Designing a nanobody against a bacterial translation initiation factor

Target, a bacterial translation initiation factor: MRNHKFVYSTDPIESEEPSNEREECLLPKEQDIRIHLDRKGGRKIVSVIKGLSLNGNDFKQLAKELKSQCGVGGAVKDGYILIQGDHRNKLQEILKSKGYHVKLSGG

Starting nanobody, numbered sequentially along the chain: EVQLVESGGGLVQAGGSLRLFCAASGFTSPPIWIAWLRQAPGKRREWVALIFGDGIIRYADSVKDRFTISRDNAKNTVSLQMNSLKPEDTAIYFCARDEPNRPILWGQGTQVTVSS

Predicted starting complex, target first:
Amino acid sequence: MRNHKFVYSTDPIESEEPSNEREECLLPKEQDIRIHLDRKGGRKIVSVIKGLSLNGNDFKQLAKELKSQCGVGGAVKDGYILIQGDHRNKLQEILKSKGYHVKLSGG
Amino acid sequence: EVQLVESGGGLVQAGGSLRLFCAASGFTSPPIWIAWLRQAPGKRREWVALIFGDGIIRYADSVKDRFTISRDNAKNTVSLQMNSLKPEDTAIYFCARDEPNRPILWGQGTQVTVSS
Repeated sequence: MRNHKFVYSTDPIESEEPSNEREECLLPKEQDIRIHLDRKGGRKIVSVIKGLSLNGNDFKQLAKELKSQCGVGGAVKDGYILIQGDHRNKLQEILKSKGYHVKLSGG
Repeated sequence: EVQLVESGGGLVQAGGSLRLFCAASGFTSPPIWIAWLRQAPGKRREWVALIFGDGIIRYADSVKDRFTISRDNAKNTVSLQMNSLKPEDTAIYFCARDEPNRPILWGQGTQVTVSS
């Protein structure tokens, strides 16, 4: 059966909070970024970007850039960037072009 | 030979200003990003400002609104304007550059000393 329905299939967020990452001002190449697909209740599919070490304003700024380049909605939530839909490949391309180490992982 | 050379460091009184320069030479491709980092005695190196190839800028919270990074593509230089300097800004300042298929390249550093 293909994944046409929203099923919560990803791990819950660890008690880690990306806001704690402001203690470590890491260069892009030093951050270990992962993008995975998450299925929310209802019919939503969301690309979730984890592992960024940015302060709150920089998170919001990056999220705005990613939303704009993908042409979709999204949010900064629990220290992650969420982009509506399955844009994992495009998001990886954009982040790699900014010098991040980015790996994709399944939902 | 690729090279990054910092300049503009020195001794300045608290509340004063300095401008650092990072000159790049020998590079054949545009950078992904260029950053300023600093290392105070006995402390680990930390970045303070970063500018991406597309012009997006990031600052560490400790220097935000006091430091300004800017790029002069014609001279292949990046500068760091440092205002309202505090003694805790005393450090060796390094520039670093990332580009495709290369390790991060570092300059040799320039000393900034802020006296009370």

None of these binders was made or tested, so every structure and outcome here is a prediction.

1. F52D, in CDR2, was predicted to weaken binding sharply. The binder's phenylalanine had rested against target P28 and K98, and with aspartate the complex could not be modelled reliably. A negative charge near a lysine can look attractive, but this site probably needed a broad nonpolar surface. The starting sequence remained the working design.

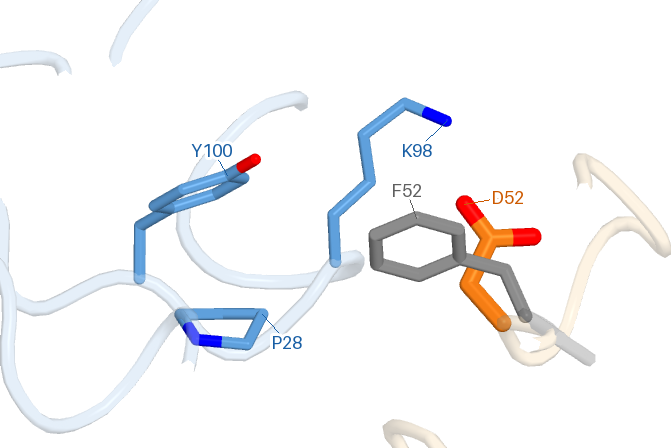
F52D overlaid on the earlier pose near target P28, K98 and Y100, with the old side chain gray, the new one orange and target residues blue. Only one of the repeated predictions is pictured each time, with dashes for its possible hydrogen bonds; the description keeps to bonds found in a majority of the models.

2. With D54G, also in CDR2, predicted affinity decreased. The binder's aspartate had formed a salt bridge with target K98, which glycine, lacking a side chain, cannot make. The candidate's placement on the target was uncertain, but losing that charge pair was a plausible cause.

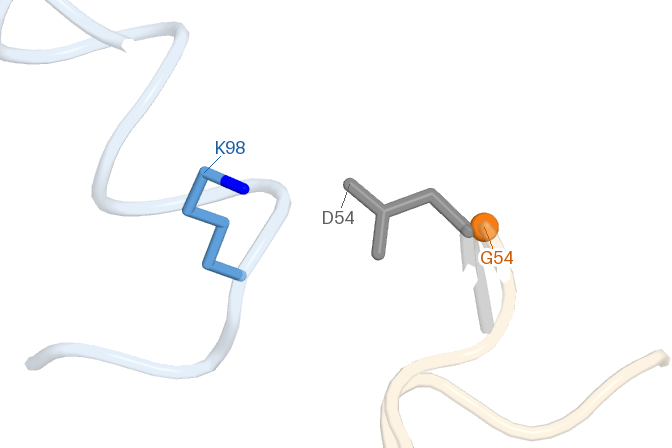
D54G beside target K98.

3. I32H, in CDR1, improved the modelled interface. Isoleucine had touched only target K98, whereas histidine lay against S97, K98 and G99, where a helix gives way to a loop, and hydrogen-bonded to the S97 backbone. A flat ring with polar nitrogens seemed well suited to this helix end. The candidate became the working design.

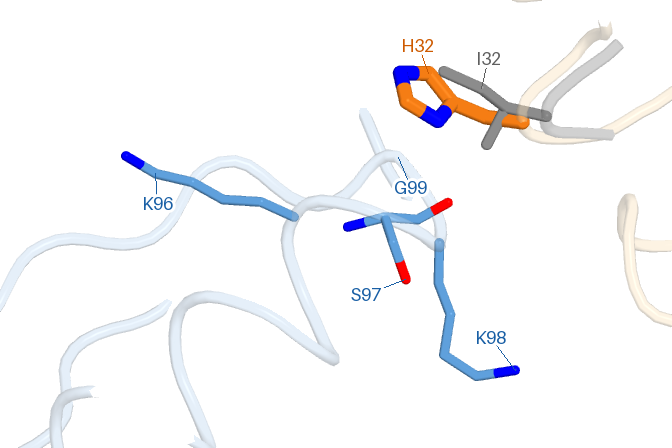
I32H with target K96, S97, K98 and G99.

4. I56M, in CDR2, brought a predicted loss and was dropped. Isoleucine had leaned on target E65, while the longer, more flexible methionine met Q61, a turn away on the same helix. In this background it traded one partner for another, apparently without covering enough surface to pay for the exchange.

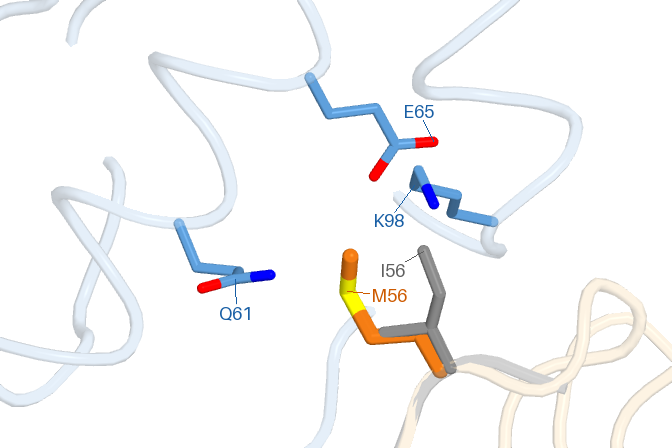
I56M with target Q61, E65 and K98.

5. The modelled interface deteriorated badly with I104N, in CDR3. Isoleucine had nestled against target K29, which asparagine only grazed, and binder I56 also lost touch with target E65. Most of a lysine side chain is hydrocarbon, and a small polar amide was probably a poor cover for it.

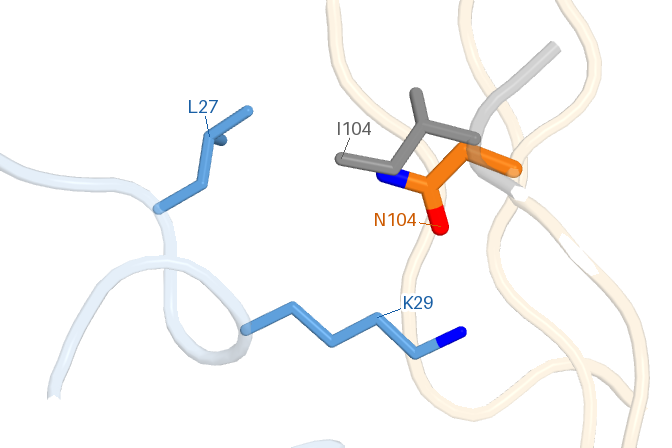
I104N near target L27 and K29.

6. D98W produced a large predicted loss. This CDR3 aspartate of the binder had both pressed against target K29 and formed a salt bridge with it. Tryptophan removed the charge and added considerable bulk, and no dependable pose emerged to show which mattered more.

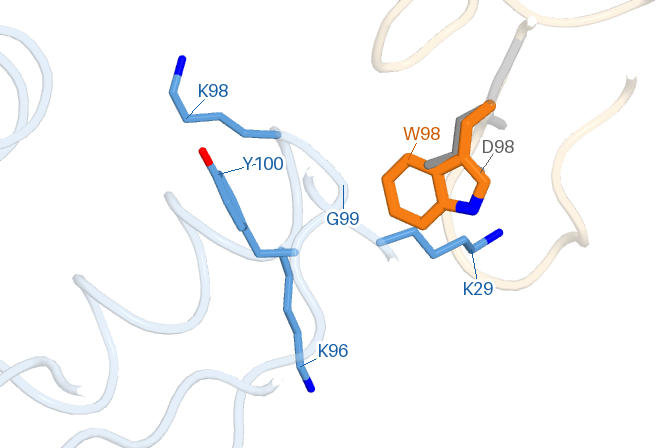
D98W overlaid on the earlier pose among target K29, K96, K98, G99 and Y100.

7. Predicted affinity fell steeply with F52R. Arginine replaced the binder's ring against target P28 and K98 with a flexible, positive side chain, and the binding mode became uncertain. Repulsion from K98 may have contributed, but since aspartate had also fared badly, loss of the nonpolar ring was the simpler explanation.

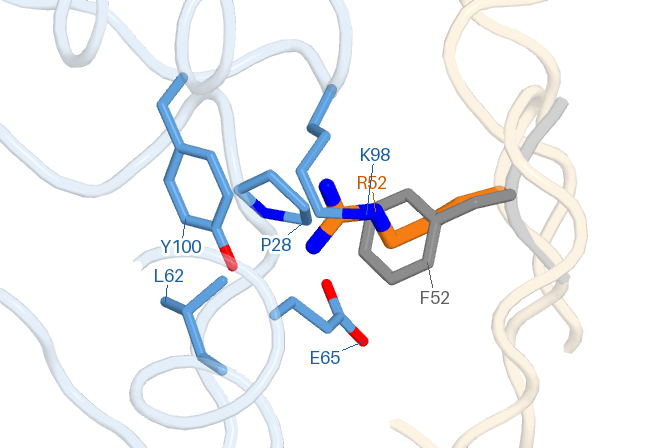
F52R overlaid on the earlier pose near target P28, L62, E65, K98 and Y100.

8. D98T was predicted to weaken binding greatly, and it left no trustworthy pose. Threonine is close to aspartate in size, so bulk was an unlikely culprit this time. Neither replacement at this binder position could form the salt bridge to target K29, which suggested that the negative charge was essential.

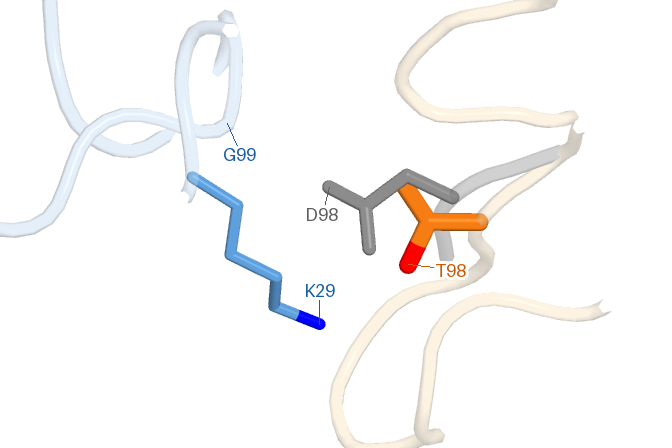
D98T overlaid on the earlier pose beside target K29 and G99.

9. The modelled interface deteriorated with D54T. Where the binder's aspartate had paired with target K98, threonine kept no consistent contact with the target. A short, neutral side chain with a hydroxyl group was apparently no substitute for a carboxylate.

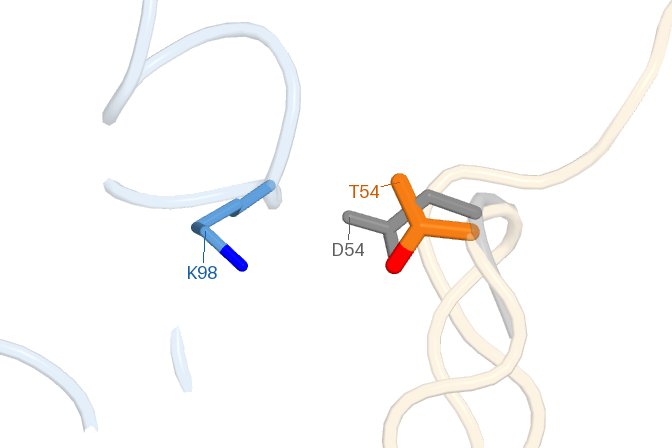
D54T beside target K98.

10. R58T, in CDR2, decreased predicted affinity. The binder's arginine had lain along target D58 and formed salt bridges with both D58 and E65. Threonine kept only a hydrogen bond to D58. It gave up both charge and contact area, and either could have accounted for the loss.

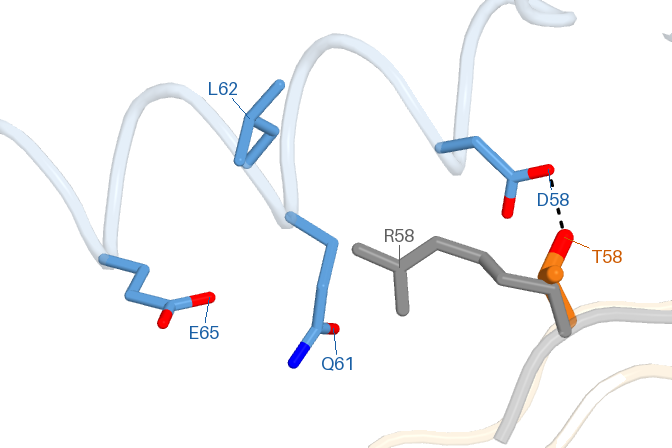
R58T facing target D58, Q61, L62 and E65.

11. A large predicted loss followed L50R, in CDR2. The binder's leucine had sat against target P28, and the arginine candidate could not be placed with confidence. Proline offers a small hydrocarbon ring and nothing to balance a charge, so a long cationic side chain was probably a poor neighbour.

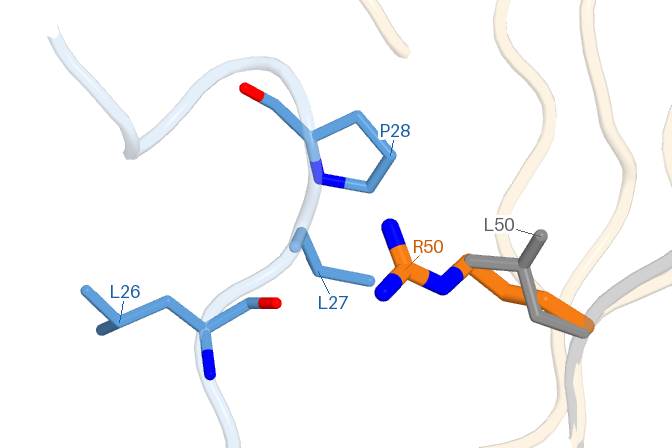
L50R overlaid on the earlier pose near target L26, L27 and P28.

12. D54Q was predicted to weaken binding. Glutamine only brushed target E65 and K98 in place of the old salt bridge to K98, and binder I56 lost its contact with E65. Glycine, threonine and glutamine differ widely in size but are all neutral, which pointed to charge as the useful property at binder position 54.

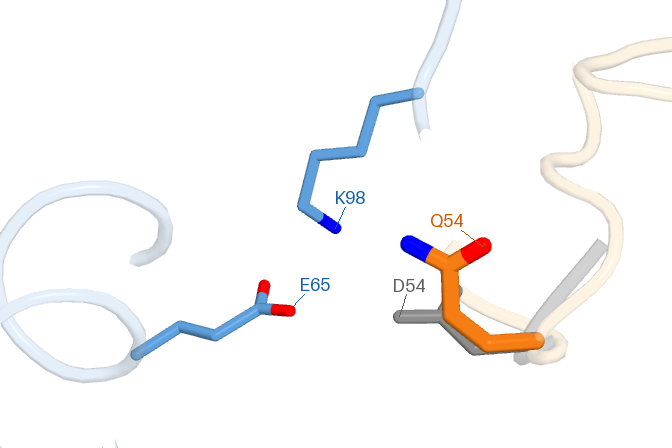
D54Q near target E65 and K98, with the previous binder overlaid on the new pose.

13. With I56D, predicted affinity decreased sharply. The binder's isoleucine had offered a nonpolar surface to target E65, and aspartate would have put a negative charge beside that glutamate. Repulsion was a reasonable guess, though the pose was too uncertain to confirm it.

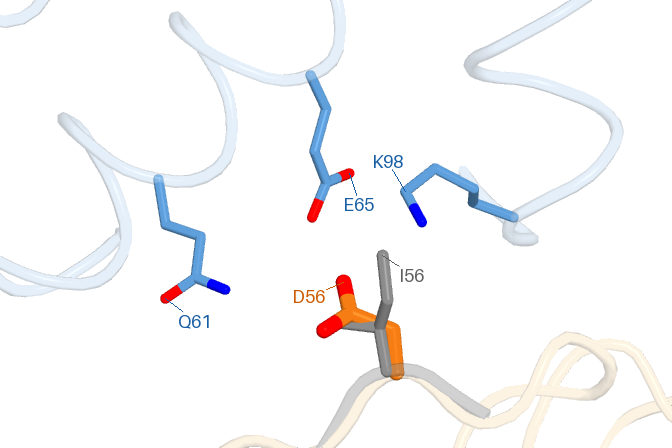
I56D overlaid on the earlier pose near target Q61, E65 and K98.

14. H32E made the modelled interface deteriorate severely. Glutamate kept the contact with target G99 but lost those with S97 and K98, including the backbone hydrogen bond. The end of a helix exposes carbonyl oxygens, to which histidine can donate a hydrogen bond and a charged glutamate cannot. That mismatch may have outweighed any attraction to the nearby lysines.

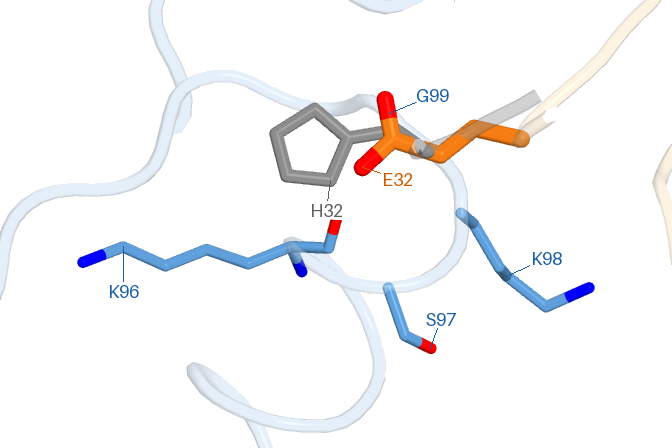
H32E with target K96, S97, K98 and G99.

15. L50N was predicted to weaken binding drastically, with no reliable pose. Asparagine is roughly the size of leucine, so crowding was unlikely to explain the result. Together with the arginine candidate, it suggested that a polar group was unwelcome where the binder met target P28.

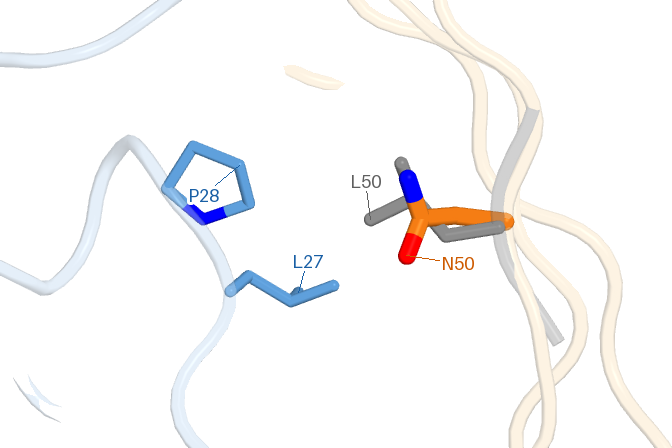
L50N overlaid on the earlier pose beside target L27 and P28.

16. Predicted affinity increased with R58F. The binder lost its salt bridges to target D58 and E65, but phenylalanine stayed against D58 and also reached target L54. Nearby, the backbone of binder Y59 gained hydrogen bonds to target N55 and D58, and binder K64 met target N57. Unlike threonine, the ring offered a broad surface, and it may have let this edge of the nanobody settle closer. The working design now carried I32H+R58F.

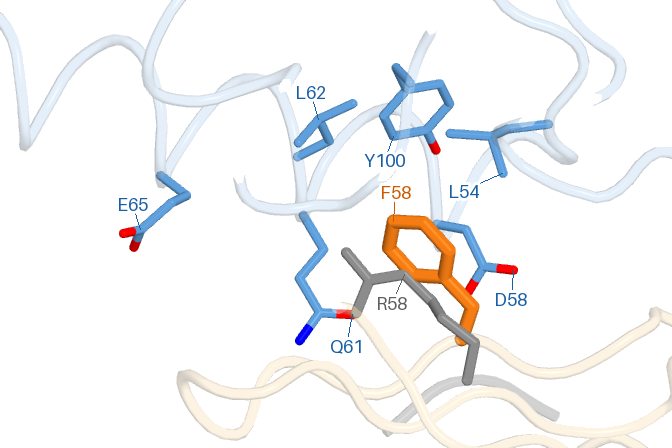
R58F among target L54, D58, Q61, L62, E65 and Y100.

17. L50V caused a large predicted loss. In the working design, leucine only skimmed target L27 and P28, and the shorter valine had no lasting target contact. Binder W47 also lost a hydrogen bond to the target L26 backbone, and binder K64 parted from target N57. Nonpolar character alone was evidently not enough: leucine's length and shape may have supported the surrounding interface.

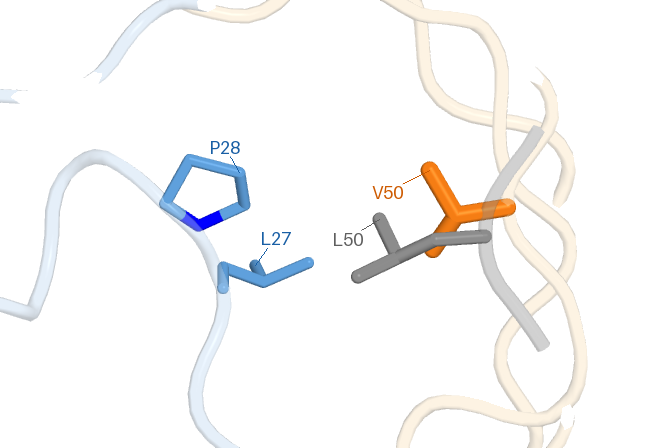
L50V beside target L27 and P28.

18. The modelled interface deteriorated greatly with W33I, in CDR1. Tryptophan had spanned target L27 and P28, while isoleucine reached only P28. Binder F58 picked up a contact with target Q61, but binder K64 lost N57. The smaller side chain probably left the hydrophobic patch partly uncovered and allowed the nanobody to shift.

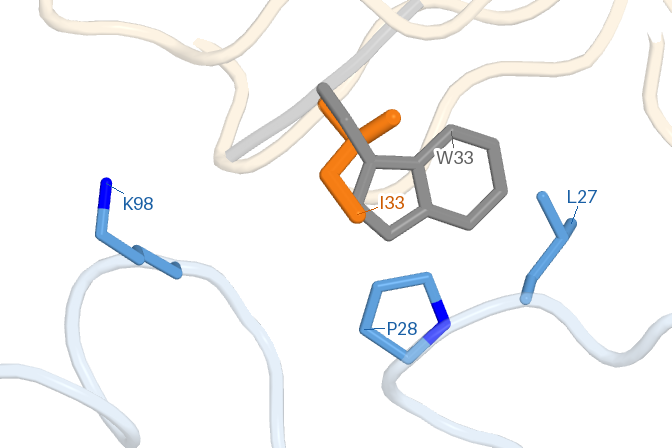
W33I with target L27, P28 and K98.

19. I56M, tried this time with F58 in the binder, gave a predicted gain and was kept. Isoleucine had been touching target Q61 and E65, and methionine held both while adding the hydrophobic L62. The only sequence difference from the earlier attempt was R58F. Removing the arginine, which had reached across to E65, may have opened room for methionine to lie along the helix.

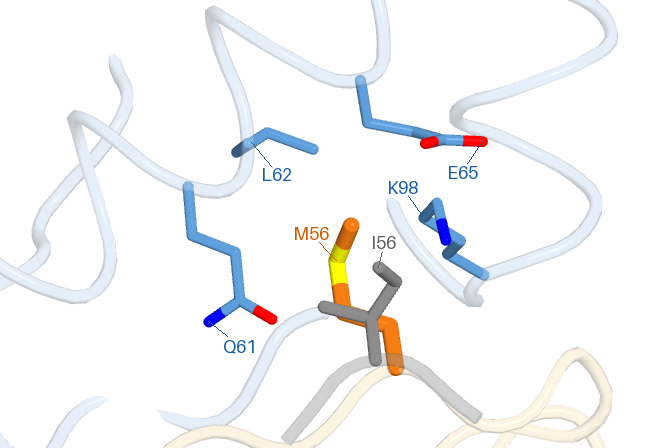
I56M with target Q61, L62, E65 and K98.

The best design overall carried I32H+I56M+R58F and was predicted to bind far more strongly than the starting nanobody, with a confidently modelled interface.

Final sequence: EVQLVESGGGLVQAGGSLRLFCAASGFTSPPHWIAWLRQAPGKRREWVALIFGDGMIFYADSVKDRFTISRDNAKNTVSLQMNSLKPEDTAIYFCARDEPNRPILWGQGTQVTVSS

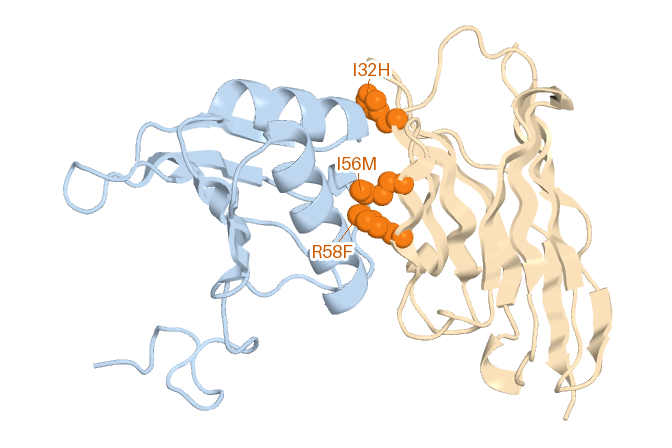
The final complex, with the target pale blue, the binder pale orange and the side chains that differ from the start shown as orange spheres.

The predictions favored generous nonpolar cover for target L27 and P28, supplied by binder W33, L50 and F52. Shrinking these side chains or making them polar carried large predicted costs. Framework residues L37, W47 and W106 also lay against target L27, with W47 hydrogen-bonding to the C25 and L26 backbone, though none was mutated.

The target's K29 and K98 each appeared to want an acid for the charged tip and a nonpolar neighbour for the stem. Binder D98 and I104 served K29, while binder D54 and F52 served K98. Every neutral replacement of either aspartate lowered predicted affinity, even though D54 sat close to the like-charged target E65 in the final model. At binder position 32, histidine was favored over isoleucine and glutamate. It still covered target S97, K98 and G99 in the final design, although its hydrogen bond was no longer seen.

Along the target surface from L54 to E65, the predictions favored large nonpolar side chains despite the acidic residues there: phenylalanine at binder position 58 and, once that was present, methionine at 56. Backbone hydrogen bonds from binder I57 and Y59 accompanied them. The choices to avoid on this side were a small polar residue at binder position 58 and an acid at 56.